# Reshaping a minibinder against a bacterial HMA domain

The target was an HMA (heavy-metal-associated) domain-containing protein from Bacilli, and the sequence used may be just one domain of it. The binding site spanned part of a helix, neighboring strands and a loop.

Target sequence: MAEETIFVNDATSEKPIQEIERLLHQLDGIERVLLDTSDGEIKVEFDDEKISIEQIVNTLKQHNFC

Starting minibinder, 86 residues: SSEENAILSKLNSLKDPEKVLELGLEYLKAEGSEEAAKVLEKAIEAYKKGPEELIKVYNEEKGKGNPRVFNYALFKAEKEAKKALQ

Structure prediction before any mutation:
Amino acid sequence: MAEETIFVNDATSEKPIQEIERLLHQLDGIERVLLDTSDGEIKVEFDDEKISIEQIVNTLKQHNFC
Amino acid sequence: SSEENAILSKLNSLKDPEKVLELGLEYLKAEGSEEAAKVLEKAIEAYKKGPEELIKVYNEEKGKGNPRVFNYALFKAEKEAKKALQ
Repeated sequence: MAEETIFVNDATSEKPIQEIERLLHQLDGIERVLLDTSDGEIKVEFDDEKISIEQIVNTLKQHNFC
Repeated sequence: SSEENAILSKLNSLKDPEKVLELGLEYLKAEGSEEAAKVLEKAIEAYKKGPEELIKVYNEEKGKGNPRVFNYALFKAEKEAKKALQ
């Protein structure tokens, strides 16, 4: 189980929280997603045997979050 | 829920770990999450002793399957407490 921090763009409203949570939880291996909307920090806990931090970041990029 | 999302938005706007934890505690008590509320009470008491004590509680309690509001309150409080140590 791994834990990493990612910063996302323009995450200052509650809509981004639900959207980002939903997006990342679709990925196999995601255990927890916590977003701080004041600065766009995401703390993500994941099974690094199933998914890599690069895959998580790429998913966020594909949806224009970072 | 929309009430839950509104509380999370308010938690994220706060900079004082004690106020973050108190807001989360109030919500958890209102919804009847007694065990999670007790942990936030412990976190509040720990923060009164210093930011290092709150960080210890965070490390002990993270990843234990607690409610969403609990996890966000503890995350934000620890994050702001660590800024005080920098």

All structures and changes in binding described here were predicted by computer, not measured.

The site centered on the target's Leu34 and Leu35. To one side lay the helix carrying Ile17, Gln18 and Glu21, and to the other an acidic patch of Asp36, Asp39 and Glu41, with Lys43 nearby. The binder approached mainly through its first and fifth helices. Each mutant was made from, and compared with, the best design so far, called the incumbent.

## The surface around the target's Asp36

Tyrosine in place of the binder's Asn12, in helix 1, ranked far worse than the starting design. The asparagine had rested against the target's Asp36 and hydrogen-bonded to Thr37 and the Leu35 backbone. The mutant could not be placed reliably, perhaps because a bulky ring did not fit this close polar contact.

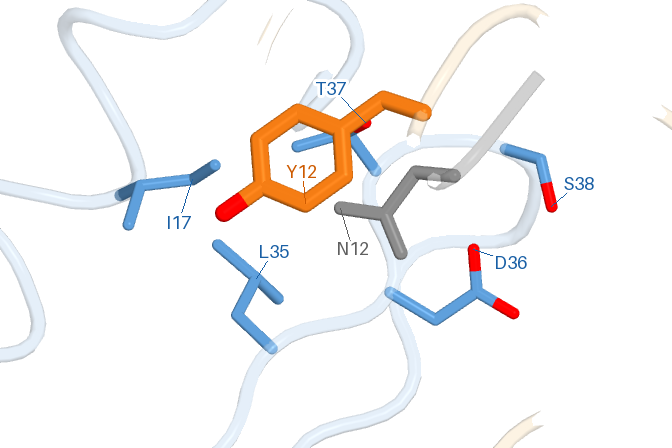
Tyrosine in place of Asn12, overlaid on the earlier pose, with the old side chain gray, the new one orange and target residues including Leu35, Asp36 and Thr37 blue. Each close-up shows one of several predicted models, with close polar atoms joined by dashes; the text follows the consensus of the predictions, so the two can differ.

Tryptophan in place of Phe75, in the binder's helix 5, was predicted to bind better. The phenylalanine had lain across the target's Leu34, Asp36, Glu41 and Lys43; tryptophan kept all of these and reached Leu35 too. Its larger ring probably covered more of the strand surface, including the carbon stems of charged residues. This mutant became the incumbent.

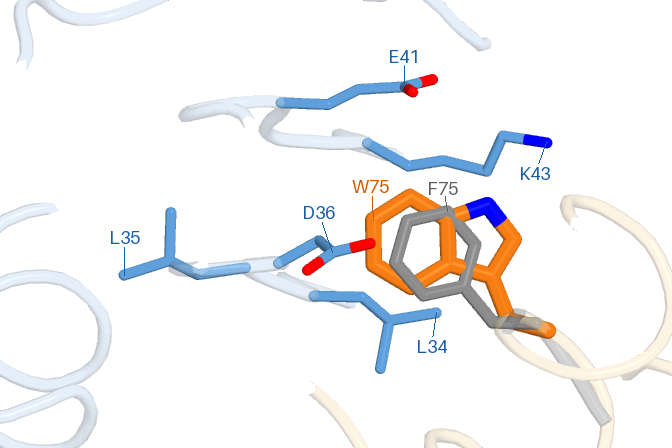
Tryptophan in place of Phe75, with the target's Leu34, Leu35, Asp36, Glu41 and Lys43.

## The rim and the face of helix 5

A mutant with lysine in place of the binder's Ser9, aspartate in place of Pro67 and phenylalanine in place of Leu74 ranked better, and all three swaps were carried forward. In helix 1, Ser9 had only grazed the target's Ile17, whereas lysine met Thr37 and hydrogen-bonded to the Ser13 backbone. The backbone of the binder's Lys62 also gained a hydrogen bond to the target's Arg32. Positions 67 (in a loop) and 74 (in helix 5) made no lasting target contact before or after. No single swap could be credited.

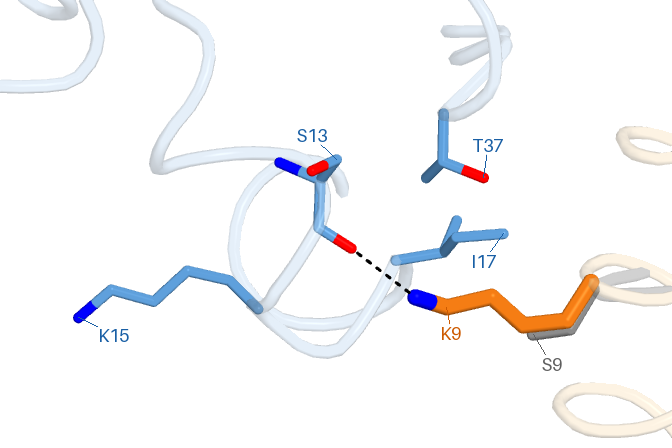
Lysine in place of Ser9, with the target's Ser13, Lys15, Ile17 and Thr37.

With histidine in place of both Lys62 and Arg68, and valine in place of Tyr72, the binder's predicted affinity was lower. The histidines gave up salt bridges, from loop position 62 to the target's Glu3 and from helix 5 position 68 to its Glu21. Tyr72, also in helix 5, had spanned the target's Ile17, Glu21, Leu34 and Leu35, but valine reached only Leu34. Any of these losses could have contributed.

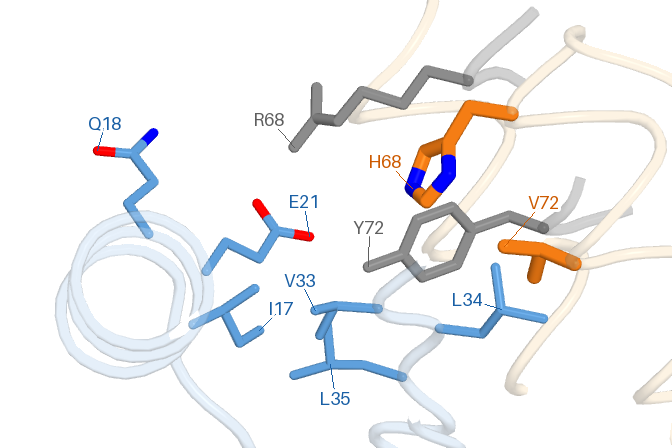
Valine in place of Tyr72 and histidine in place of Arg68, near the target's Ile17, Glu21, Val33, Leu34 and Leu35.

Phenylalanine in place of Tyr27, in the binder's helix 2, was predicted to be neutral. Neither ring engaged the target, so the hydroxyl probably mattered little to the interface. The binder's Lys76 picked up packing against the target's Asp36, but the swap was not kept.

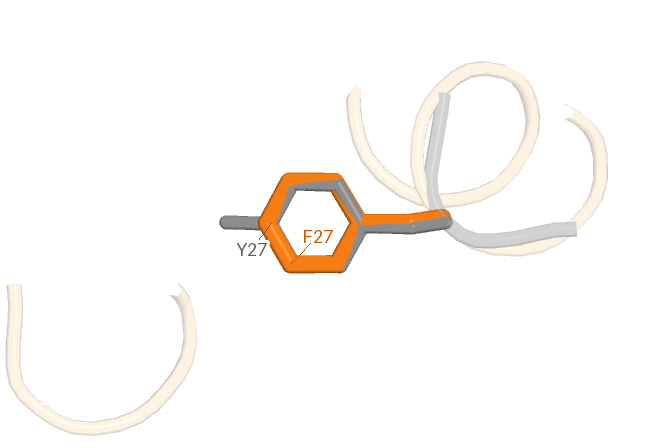
Phenylalanine in place of Tyr27, with no target residue near enough to draw.

Tyrosine in place of the binder's Lys62 made predicted binding stronger. The lysine had formed a salt bridge with the target's Glu3 and a backbone hydrogen bond to Arg32, but sat near the positive Lys43. Tyrosine instead packed against Lys43 and Glu45 and hydrogen-bonded to the latter, plausibly replacing repulsion with a snug fit. Elsewhere, the binder's Asn71 met the target's Leu34, while its Asn5 lost a hydrogen bond to the target's Gln18. This mutant took over as the incumbent.

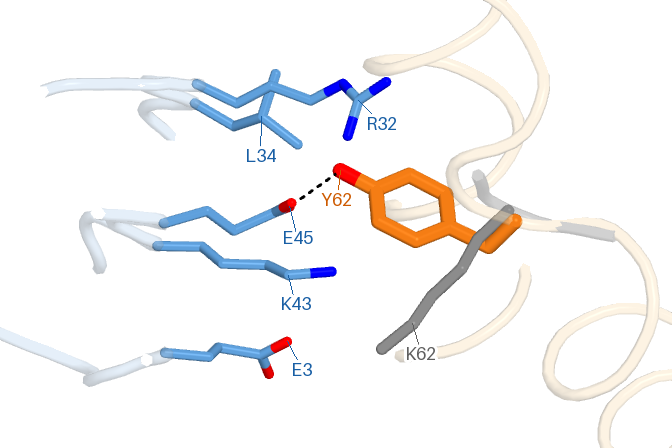
Tyrosine in place of Lys62, with the target's Glu3, Arg32, Leu34, Lys43 and Glu45.

## Along the target's Leu34 and Leu35

Tryptophan in place of the binder's Tyr62, glutamine in place of Asn71 and leucine in place of Tyr72 together ranked far worse. Tryptophan stayed against the target's Lys43 and traded Glu45 for a hydrogen bond to Glu3, while glutamine, in helix 5, touched Arg32 as well as Leu34. Leucine hardly reached the target and lost the tyrosine's hydrogen bonds to Glu21 and the Leu35 backbone. That looked like the costliest change, though it was not tested alone.

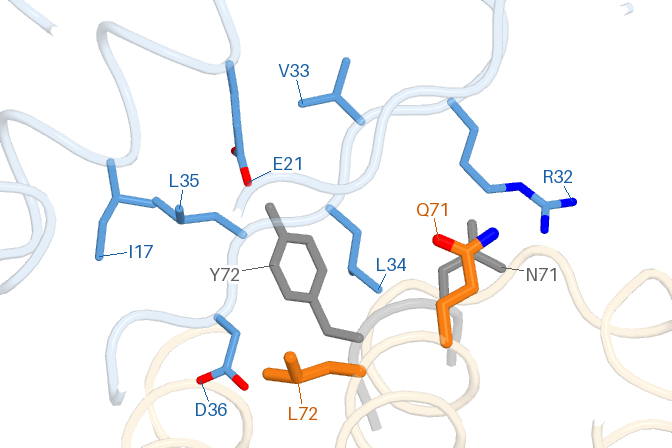
Leucine in place of Tyr72 and glutamine in place of Asn71, near the target's Glu21, Arg32, Leu34 and Leu35.

Aspartate in place of the binder's Asn12 was predicted to be strongly deleterious. In the incumbent, the asparagine touched the target's Asp36 and hydrogen-bonded to both the side chain and backbone of Thr37. The mutant yielded no trustworthy complex. Aspartate has nearly the same shape, so the likely problems were the loss of a hydrogen-bond donor and a negative charge beside Asp36.

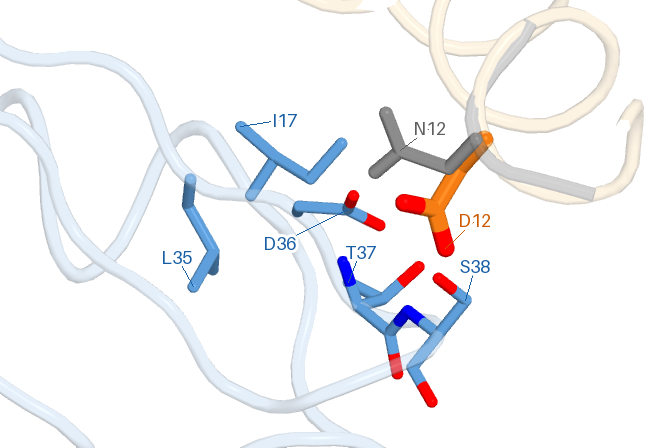
Aspartate in place of Asn12, overlaid on the earlier pose beside the target's Leu35, Asp36 and Thr37.

With phenylalanine in place of the binder's Tyr72, predicted binding was far weaker. Removing just the hydroxyl eliminated the hydrogen bonds to the target's Glu21 and Leu35 backbone. The ring left its seat among Ile17, Glu21, Leu34 and Leu35 and touched Asp36 instead, and the binder's helix 1 lost packing too. The hydroxyl thus appeared to hold the ring between the target's helix and strand.

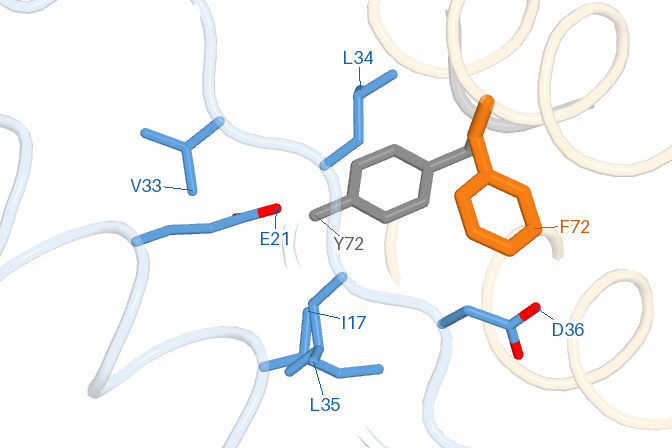
Phenylalanine in place of Tyr72, with the target's Ile17, Glu21, Leu34, Leu35 and Asp36.

A mutant combining glutamate in place of the binder's Lys15 with phenylalanine in place of both Tyr72 and Trp75 was predicted to bind far worse. No dependable bound arrangement emerged. Lys15, in a loop, had merely brushed the target's Ser38, whereas both rings had covered Leu34 and Leu35. The swap at 72 had been very damaging alone and may have been enough here.

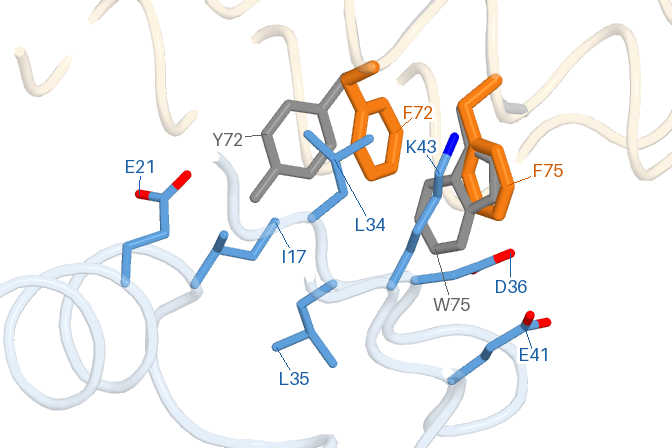
Phenylalanine in place of Trp75 and Tyr72, overlaid on the earlier pose near the target's Glu21, Leu34, Leu35 and Lys43.

## The target's acidic patch

Histidine in place of Lys76, in the binder's helix 5, ranked far worse. Lysine had made a salt bridge with the target's Asp36 and a hydrogen bond to Ser38. The mutant's position on the target was uncertain, but histidine, shorter and mostly uncharged, presumably could not sustain those interactions.

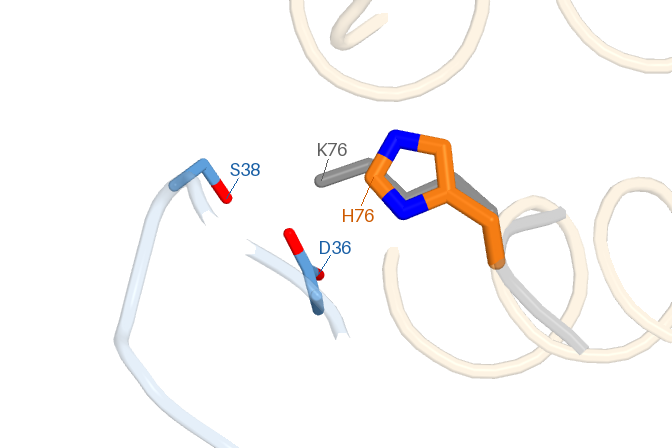
Histidine in place of Lys76, overlaid on the earlier pose with the target's Asp36 and Ser38.

Glutamate in place of the binder's Asn12 gave much lower predicted affinity. It preserved the hydrogen bonds to the target's Thr37 but brought a negative charge close to Asp36, and the binder's Asn5, Leu8 and Asn71 all lost packing. Together with the tyrosine and aspartate results, this suggested that the position needed a side chain both compact and neutral.

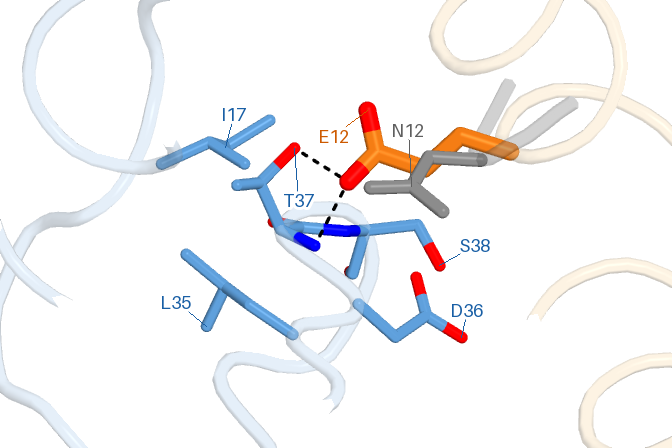
Glutamate in place of Asn12, with the target's Leu35, Asp36, Thr37 and Ser38.

Histidine in place of Lys83, near the end of the binder's helix 5, left predicted binding about the same. The lysine had only skimmed the target's Asp39, so little was lost when histidine made no persistent contact. The binder's Asn5 regained its hydrogen bond to the target's Gln18, but the incumbent stayed.

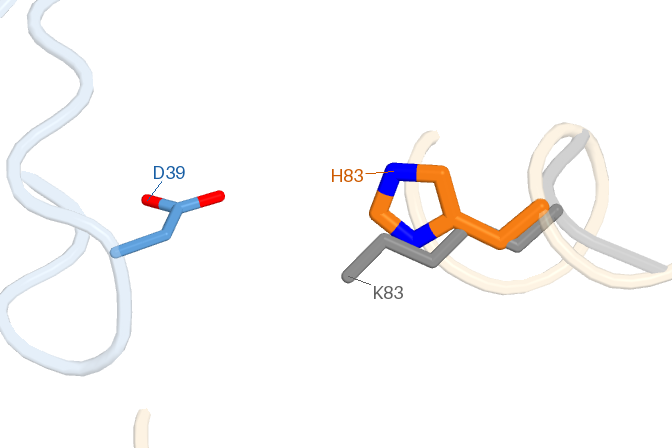
Histidine in place of Lys83, with the target's Asp39.

## The binder's loop and helix 5

Serine in place of the binder's Tyr62 was predicted to bind far worse. Tyrosine had leaned on the target's Lys43 and Glu45, and with serine no convincing pose was found. Both lysine and tyrosine had reached an acidic target residue from this loop, so serine may simply have been too short.

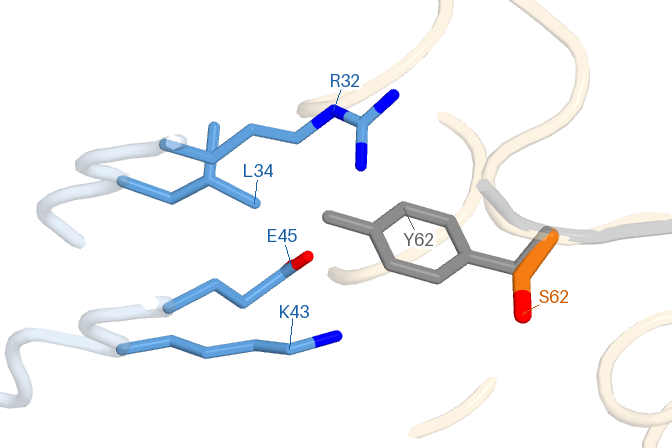
Serine in place of Tyr62, overlaid on the earlier pose with the target's Arg32, Leu34, Lys43 and Glu45.

Leucine in place of the binder's Lys15, tryptophan in place of Tyr62 and histidine in place of Lys76 were together predicted to be highly deleterious. The original residues had lain at the target's Ser38, at Lys43 and Glu45, and at Asp36 and Ser38, respectively. The new complex was too uncertain to read. Histidine at 76 had already ranked far worse alone, so the other swaps could not be judged.

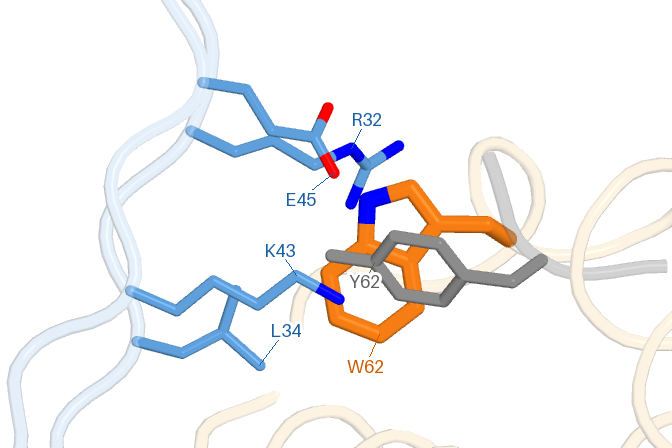
Tryptophan in place of Tyr62, with the target's Arg32, Leu34, Lys43 and Glu45.

With glutamate in place of Gly63, tryptophan in place of Gly65 and tyrosine in place of Arg68, the binder ranked far worse. Loop position 65 lost its backbone hydrogen bond to the target's Arg32, and the glutamate found no partner. Position 68 exchanged its salt bridge to the target's Glu21 for contacts with Arg32, Val33 and Leu34. The binder shifted, losing packing at its Asn5, Leu8 and Tyr62. The glycines may have allowed a loop shape that larger residues resisted, but the effects could not be separated.

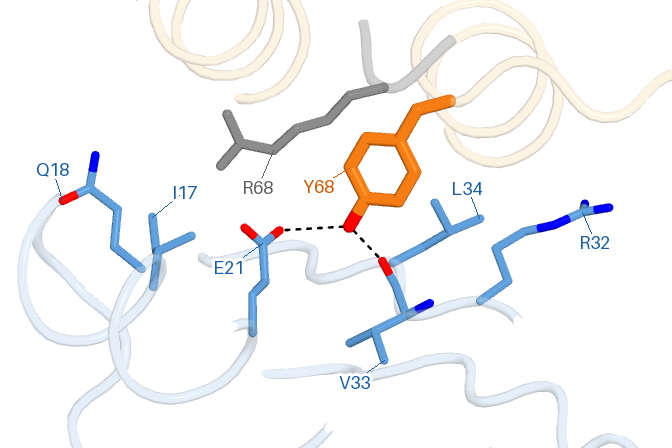
Tyrosine in place of Arg68, with the target's Glu21, Arg32, Val33 and Leu34.

Threonine in place of the binder's Lys76 made predicted binding far weaker. The links to the target's Asp36 and Ser38 vanished, and the binder sat differently, with threonine just grazing the target's Arg32. As with histidine, the result pointed to a need for a long, positively charged side chain.

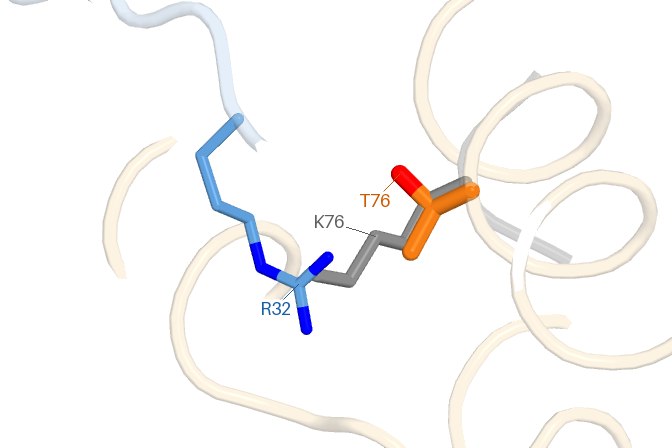
Threonine in place of Lys76, with the earlier binder overlaid on the new pose near the target's Arg32.

A mutant with leucine in place of the binder's Ile7, serine in place of Lys9 and phenylalanine in place of Trp75 ranked far worse. Position 7, in helix 1, stayed out of the interface. Lys9 by then only brushed the target's Ile17, and serine was similarly marginal. Phenylalanine lost the contact with the target's Leu35, and the binder's Asn5, Asn71 and Lys79 lost some packing. This agreed with tryptophan's earlier advantage, although the whole drop could not be assigned to that swap.

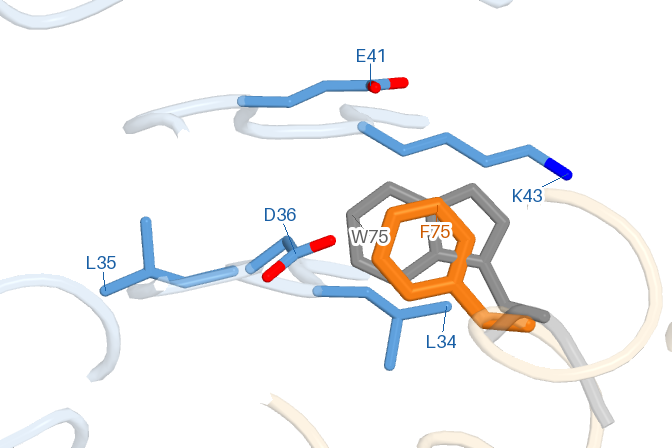
Phenylalanine in place of Trp75, with the target's Leu34, Leu35, Asp36, Glu41 and Lys43.

## The whole interface

The best design carried lysine in place of Ser9, tyrosine in place of Lys62, aspartate in place of Pro67, phenylalanine in place of Leu74 and tryptophan in place of Phe75. It ranked far better than the start, and its interface was predicted with confidence.

Final sequence: SSEENAILKKLNSLKDPEKVLELGLEYLKAEGSEEAAKVLEKAIEAYKKGPEELIKVYNEEYGKGNDRVFNYAFWKAEKEAKKALQ

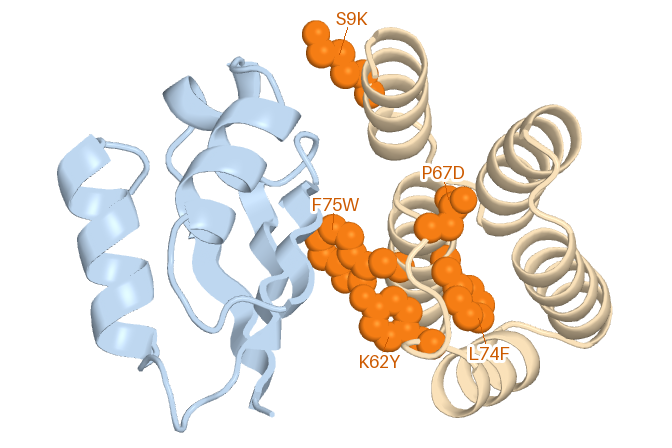
The final complex, with the target pale blue, the binder pale orange and side chains that differ from the start as orange spheres.

The predictions favored aromatic binder residues across the target's strands. These were tyrosine at 72, bonding to the target's Glu21 and Leu35 backbone; tryptophan at 75, covering Leu34, Leu35 and their neighbors; and tyrosine at 62, against Lys43 and Glu45. Beside the target's Asp36, they favored a compact, neutral asparagine at binder position 12 and a long, positive lysine at 76. The binder's Arg68 and Lys79 added salt bridges to the target's Glu21 and acidic patch, respectively, though neither was tested alone.

The predictions disfavored acidic or bulky residues at binder position 12, loss of the hydroxyl at 72, shorter uncharged residues at 76 and a small side chain at 62. Single swaps at positions 27 and 83, away from the heart of the interface, made little predicted difference.